# Side-chain changes in a nanobody against alpha-ribazole phosphatase

A helix-borne tryptophan marks the binding site on the target, alpha-ribazole phosphatase from Pseudomonadota, alongside a polar region of arginines and histidines. The structures and binding effects described here, however plausible, are computed rather than measured.

Target sequence: MSGEFVQIDLLRHGEAEGGACYRGRTDDPLTVTGWQQMWGAVDGVVPWQGIVSSPLSRCTSFASALAERRTVPLQIDERLREMDFGDWEGRTAAELMATAPDDLTRFWQNPLHCSPPRGESLLSLRKRVLAAWNEIVDRQRPVLIVTHGGPIRVILNHVLGTPPERLMEINVPHAAMFSLRVSKNHVQMEMAG

Starting nanobody, numbered sequentially rather than by an antibody scheme: EVQLVESGGGLVQAGDSLRLSCTASGRTISYLPVAWFRQAPGKEREFVSVINRSIGYIDYADSVRGRFSISADSAKNTVYLQMNSLKPEDTAVYYCAVTLAPGDVEVTDPDSYIHWGQGTQVTVSS

Computed backbone of the complex, before any changes:
Amino acid sequence: MSGEFVQIDLLRHGEAEGGACYRGRTDDPLTVTGWQQMWGAVDGVVPWQGIVSSPLSRCTSFASALAERRTVPLQIDERLREMDFGDWEGRTAAELMATAPDDLTRFWQNPLHCSPPRGESLLSLRKRVLAAWNEIVDRQRPVLIVTHGGPIRVILNHVLGTPPERLMEINVPHAAMFSLRVSKNHVQMEMAG
Amino acid sequence: EVQLVESGGGLVQAGDSLRLSCTASGRTISYLPVAWFRQAPGKEREFVSVINRSIGYIDYADSVRGRFSISADSAKNTVYLQMNSLKPEDTAVYYCAVTLAPGDVEVTDPDSYIHWGQGTQVTVSS
């Protein structure tokens, strides 16, 4: 067997309390719907030898419950937390466009070099997430990564080879799961069929 | 500057079909979440369908699932909504919208969308 591939799945947390706002460091828990979404996403899927999770509770609450149910180890990795949105936390895109459109427009046009006020840059997010991703890939073990929209966008942008400035264009719905087949030198994205 | 123009609306009878178009200018939308919303008289704007071609993602509101289909033509920078088996309850102004999807964006929530078209009226008579 040449170039053995392992399956690494990426799972975004389900719906969180607080609505459709920018949420980075804000540590809102999953809603009842969010829990249902995440259990639905993993239903019938059993390939993982472990779980790697963001430290934020909307990820770790589910990851801990899943790890216990499946009797697999859980690792918390701080590098998998969501982008820090700074002053935008708790606000929707619509609210920012209505009240302070210049900052959101600048970010929309140049996301690598503009950041939310008092927030994290996309370059910083990308660096820390890819460091974690590379370590996970190097272990060559089938794992589930439980994380957020930002980190998943970074990983998918990297795997697809698209320009880094377009990473914010990737849609990652609540409880979306993306399956990747990974070797040390190759990654293939597997579309749900 | 992104601009979205919807077309294809009109007056039809129950059971008929219509195809709506949303054409973008100022930016390629093929990598973005693009959604259709509708607003009936006296009601709030509601989600209809969303497509993101870069990841093969499509979703529909339950009220239209099986009757409507969303598709895209990247060469024309256009997203389509094919509406079959139309009902009087489908009467609304139909809007297309686009966003960047950072953080905890919910693609079914209109508050997540940054750019909107002007809307096209669909009227279904019984």
């Amino acid at each position: 067997m040449s170039g053995e591939f392992v399956q690494i799945d990426l799972l975004r947390h389900g719906e969180a309390e607080g609505g459709a706002c920018y949420r980075g460091r804000t540590d809102d828990p999953l809603t009842v719907t969010g829990w249902q979404q995440m259990w639905g996403a993993v239903d019938g899927v059993v390939p993982w030898q472990g779980i790697v999770s963001s430290p934020l509770s909307r990820c770790t609450s589910f990851a801990s419950a899943l790890a216990e149910r499946r009797t697999v180890p859980l690792q918390i990795d701080e590098r998998l937390r969501e982008m820090d949105f700074g002053d935008w936390e708790g606000r929707t895109a619509a609210e920012l466009m209505a009240t302070a459109p210049d900052d959101l427009t600048r970010f929309w046009q140049n996301p690598l070099h503009c950041s939310p006020p008092r927030g994290e840059s996309l370059l910083s997010l990308r660096k820390r997430v890819l460091a974690a991703w590379n370590e996970i890939v190097d272990r060559q073990r089938p794992v589930l990564i439980v994380t957020h929209g930002g980190p998943i966008r970074v990983i998918l942008n990297h795997v697809l080879g698209t320009p880094p400035e377009r990473l914010m264009e990737i849609n990652v719905p609540h409880a979306a799961m993306f399956s990747l087949r990974v070797s040390k030198n190759h990654v293939q994205m597997e579309m749900a069929g | 500057e992104v601009q979205l123009v919807e077309s294809g609306g009109g007056l039809v009878q129950a059971g008929d079909s219509l195809r709506l178009s949303c054409t973008a200018s100022g930016r390629t939308i093929s990598y973005l979440p693009v959604a259709w919303f509708r607003q009936a008289p006296g009601k709030e704007r509601e989600f209809v369908s969303v497509i993101n071609r870069s990841i093969g993602y499509i979703d529909y509101a339950d009220s239209v699932r099986g009757r409507f289909s969303i598709s895209a033509d990247s060469a024309k920078n256009t997203v389509y909504l094919q509406m079959n088996s139309l009902k009087p309850e489908d009467t609304a102004v139909y809007y297309c919208a686009v966003t960047l999807a950072p953080g905890d964006v919910e693609v079914t929530d209109p508050d997540s969308y940054i750019h909107w078209g002007q809307g096209t009226q669909v009227t279904v008579s019984s």

At the start, binder residues R27 and L32 in CDR1 and L100, I114 and H115 in CDR3 surround that tryptophan, target W108. Each variant is built on the template, the best design so far.

## 1. R27Q

Against the target, the R27Q form is predicted to perform worse than the template. Binder R27 rests against target W108 and forms a salt bridge with target E169. Neutral glutamine cannot keep that charge pairing, a plausible cause, although the variant cannot be placed reliably.

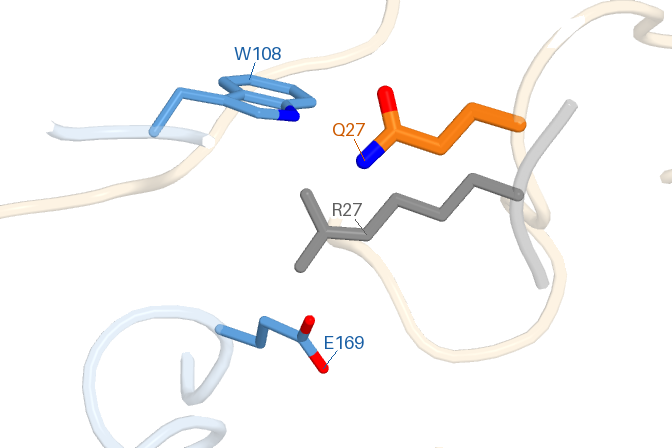
R27Q with target W108 and E169, showing the old side chain in gray, the new in orange and target residues in blue. Dashes in these pictures mark polar contacts in a single prediction; a bond that most other predictions lack is treated as absent in the text.

## 2. S54D/Y57F/G103L

With S54D/Y57F/G103L, predicted affinity worsens. In the template's CDR2, S54 has no steady contact and Y57 touches target P173, while in CDR3 the G103 backbone hydrogen-bonds to target R12. Replacing glycine may crowd or stiffen the loop, but the variant's placement is uncertain and no change is isolated.

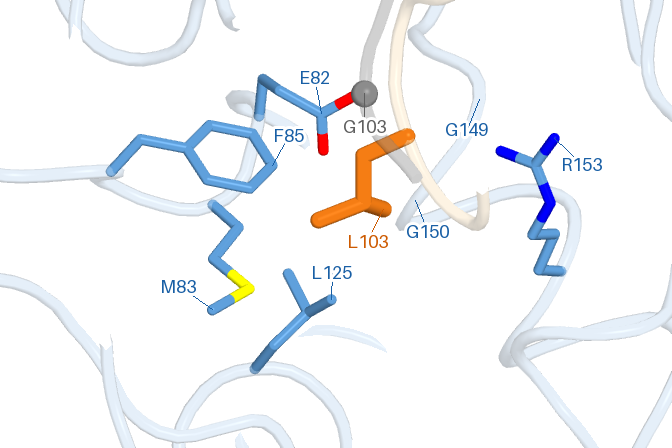
G103L with target E82, F85, G149, G150 and R153.

## 3. L32Y/D109V/I114N

It seems that L32Y/D109V/I114N is unfavorable to modelled binding. Binder L32 originally contacts target W108 and E169, binder D109 meets target A20, and binder I114 lies against target M97, L104 and W108. Polar asparagine may suit that hydrophobic patch poorly, though no dependable pose emerges and either accompanying change could contribute.

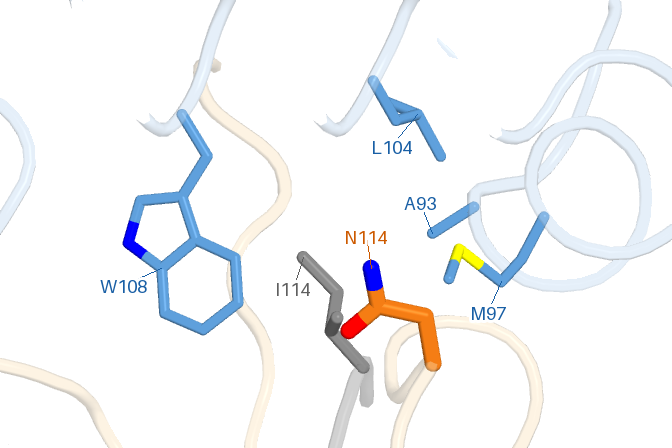
I114N with target A93, M97, L104 and W108.

## 4. D104F

The D104F variant looks like a worse binder than the template in the prediction. Binder D104, in CDR3, forms salt bridges with target R12 and R58, hydrogen-bonds to target H13 and touches target R23. The variant's geometry is unresolved, but losing these polar bonds probably outweighs any relief of repulsion from target E82.

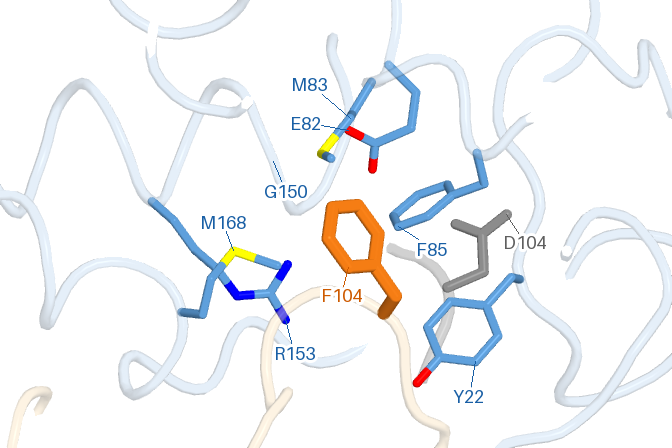
D104F laid onto the template's pose, with target Y22, E82, F85 and R153.

## 5. I55W

Given I55W, computed binding stays about level. This CDR2 side chain trades contact with target N171 and F178 for target M189. The larger ring apparently finds room without net benefit, and the template keeps isoleucine.

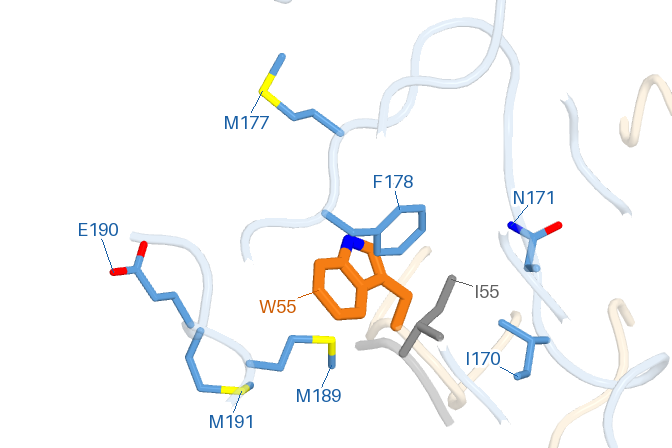
I55W with target N171, F178 and M189.

## 6. R27N

Per the model, binding after R27N moves downward, and the pose is uncertain. Asparagine, like glutamine, lacks the charge to pair with target E169 and offers less surface to target W108. Both results suggest that arginine's charge, reach or both matter here.

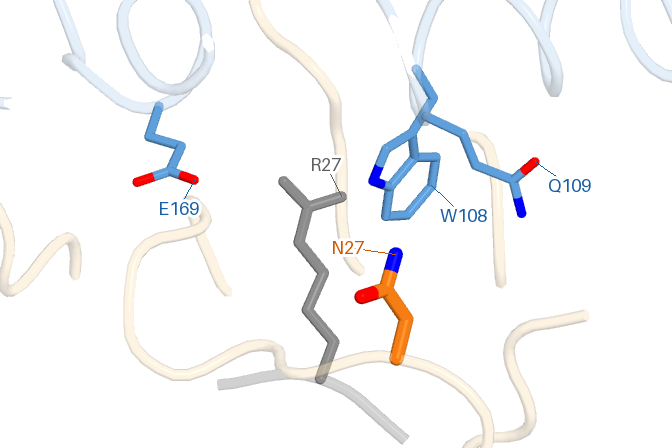
R27N with target W108, Q109 and E169.

## 7. L100F/E106T/I114L

The L100F/E106T/I114L form is predicted to perform worse than the template. Binder L100 and I114 both contact target W108 in the template, and binder E106 hydrogen-bonds to target H174. Altered hydrophobic shapes or threonine's shorter reach could be responsible, but these CDR3 changes come together and yield no reliable structure.

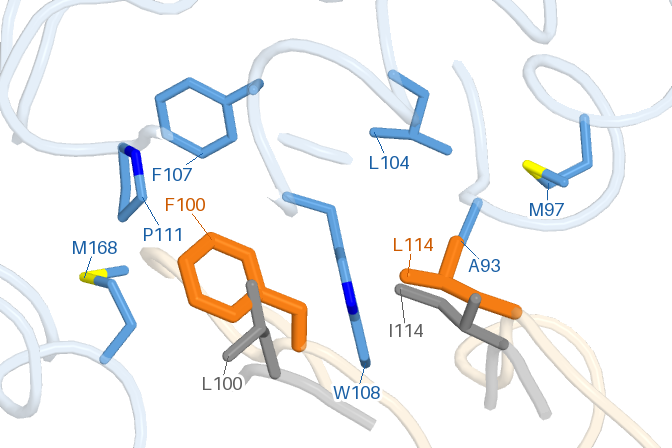
I114L and L100F with target M97, L104, F107, W108 and M168.

## 8. R27W/D104L/V107H

With R27W/D104L/V107H, expected affinity worsens. The variant, which has no well-defined placement, removes the charges that pair with target E169, R12 and R58. That loss is a likelier cause than replacing binder V107, which only grazes target N171, though the effects cannot be separated.

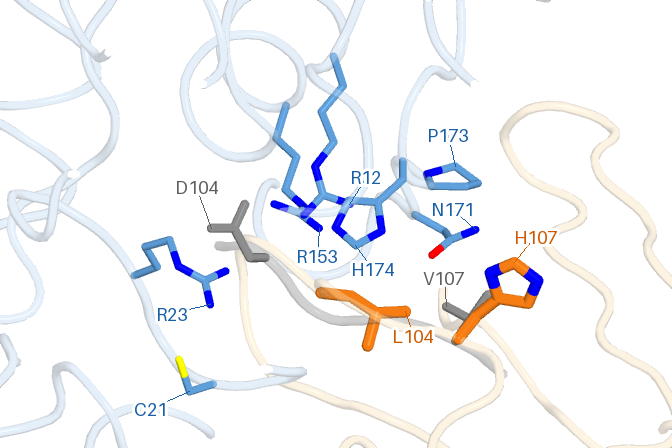
D104L and V107H laid onto the template's pose, with target R12, R23, N171 and H174.

## 9. I55V

Placed in the template, I55V seems inconsequential for predicted binding. The shorter valine keeps contact with target N171 but loses target F178. As with tryptophan, giving up F178 appears to cost little. The starting design remains the template.

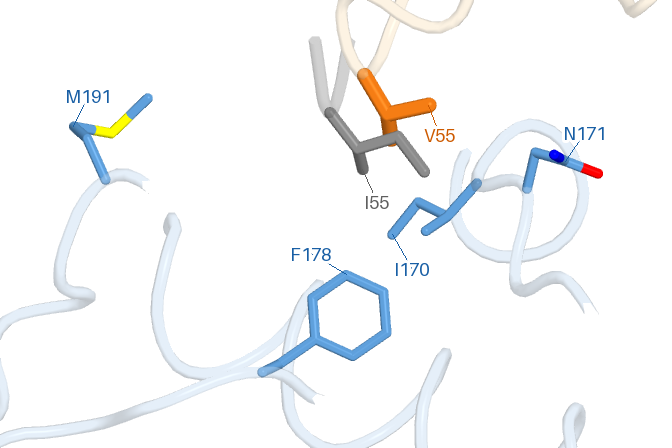
I55V with target I170, N171, F178 and M191.

## 10. P102V

The P102V variant looks like a better binder in the prediction. In CDR3, valine retains proline's contacts with target Y22, F85 and M168 and adds target F107. Its branched side chain may fill this largely aromatic pocket more fully, and removing the proline ring may also relax the backbone. This variant becomes the template.

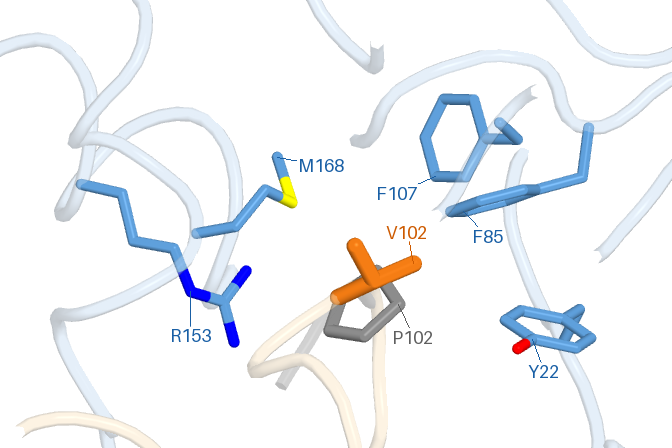
P102V with target Y22, F85, F107 and M168.

## 11. I55T/A101W/S112M

Given I55T/A101W/S112M, predicted binding rises. In CDR3, W101 spreads across target M168, E169, I170 and N171, replacing alanine's backbone hydrogen bonds to target R153 and M168. Binder M112 lies against target A20, C21, Y22 and T92, where serine only brushed target A20 and A93. Binder position 55 shifts from target N171, P173 and F178 to target E169.

Elsewhere, binder Y57 gains contact with target N171 as binder N52 loses it, and binder L32 and S54 lose their interactions with target E169. Extra surface buried by the larger side chains may outweigh these losses, but no single change can take the credit. All three are carried forward.

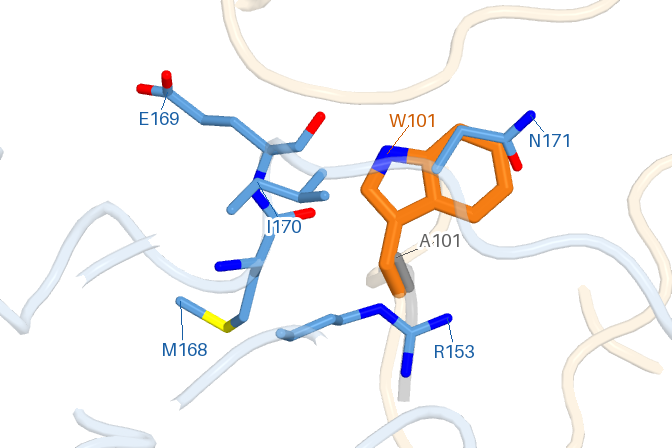
A101W with target R153, M168, E169, I170 and N171.

## 12. T55L/W101P/V102Q

Per the model, binding after T55L/W101P/V102Q moves downward. Binder P101 keeps target M168 and E169 but loses I170 and N171. Binder Q102 gains a hydrogen bond to target Y22 and loses target F107, while binder L55 moves from target E169 to F178. Binder N52 and Y57 regain target N171 and P173, respectively. Losing the broad ring and placing an amide in a hydrophobic pocket are plausible costs, neither tested alone.

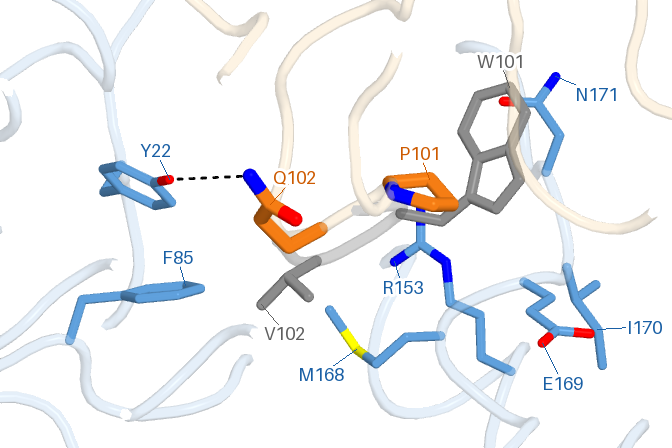
V102Q and W101P with target Y22, F85, M168, I170 and N171.

## 13. D104R

Against the target, the D104R form is predicted to perform far worse than the template. Binder D104 by now forms salt bridges with target R12 and R23. Arginine would turn that attraction into repulsion and add bulk. No trustworthy pose results, but together with the other replacements this suggests a preference for a small acidic side chain.

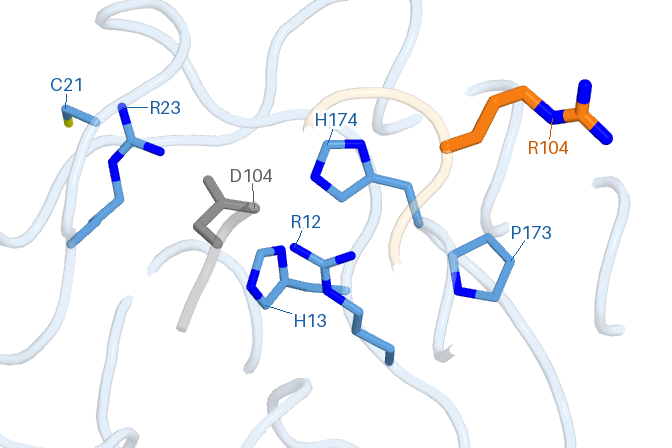
D104R laid onto the template's pose, with target R12, H13 and R23.

## 14. L100V

With L100V, computed affinity worsens sharply. Binder L100 touches target F107, W108 and M168, whereas valine no longer reaches F107. Binder R27 also loses contact with target W108. Leucine's length and shape appear to matter, since hydrophobicity alone does not preserve the fit.

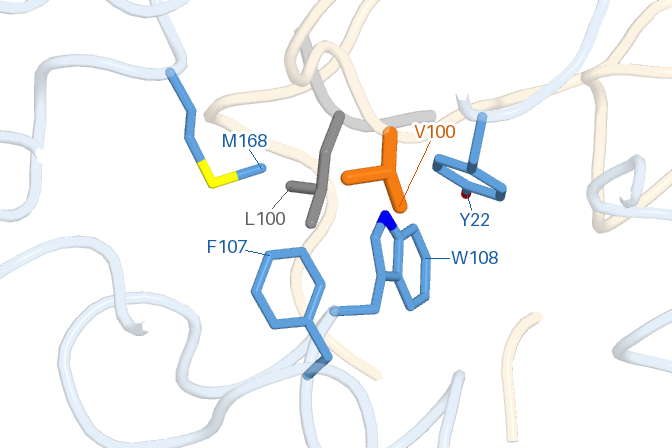
L100V with target Y22, F107, W108 and M168.

## 15. H115Y

It seems that H115Y, placed in the template, is favorable to predicted binding. At this position at the end of CDR3, both histidine and tyrosine lie against target W108, so the contacts alone do not explain the gain. The larger ring may cover the tryptophan better. The change joins the template.

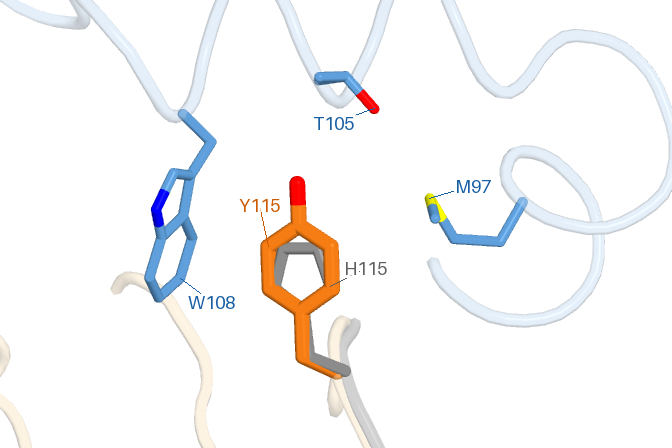
H115Y with target M97, T105 and W108.

## 16. Y115R

The Y115R variant looks like a worse binder than the template when modelled. Where tyrosine rests against target W108, arginine only skims target M97, T105 and W108, and binder I114 loses target M97. A flexible, charged chain apparently fits this surface less well than tyrosine, which is retained.

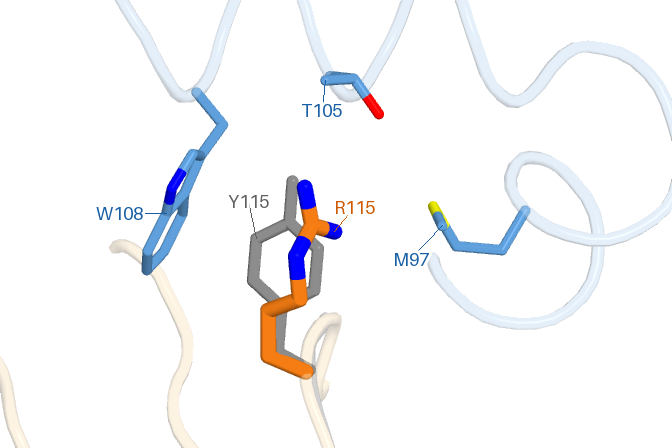
Y115R with target M97, T105 and W108.

## Final design and target preferences

The best design is variant 15, carrying I55T/A101W/P102V/S112M/H115Y. It is predicted to bind far better than the starting nanobody, with moderate confidence in its interface.

Final sequence: EVQLVESGGGLVQAGDSLRLSCTASGRTISYLPVAWFRQAPGKEREFVSVINRSTGYIDYADSVRGRFSISADSAKNTVYLQMNSLKPEDTAVYYCAVTLWVGDVEVTDPDMYIYWGQGTQVTVSS

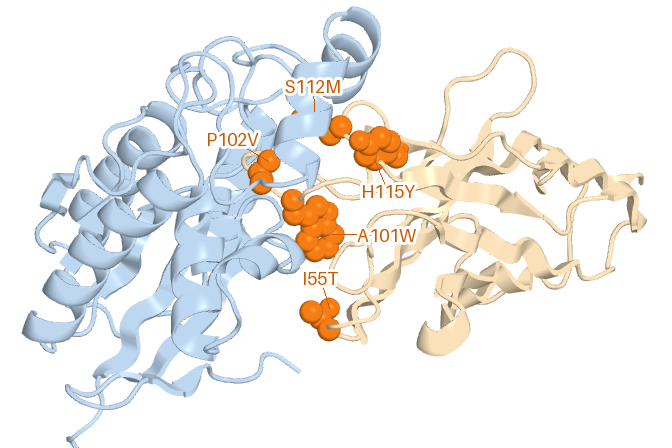
The final complex, with the target in pale blue, the binder in pale orange and side chains that differ from the start as orange spheres.

The predictions favor close hydrophobic coverage of target W108 and the adjoining F85, F107 and M168. On the binder, that means leucine at 100, valine at 102 and tyrosine at 115, each supported by a single change. Binder W101, M112 and I114 also supply nonpolar surface, though their support comes only from combined changes.

They also favor complementary charges: binder D104 facing target R12 and R23, and arginine at binder 27, which initially pairs with target E169 but finally lies against target W108 and Q109. Binder position 55 tolerates both smaller and larger hydrophobic side chains. The predictions disfavor removing or reversing the binder's charge at 104, shortening its L100, replacing its R27 with a neutral amide, and placing arginine at 115.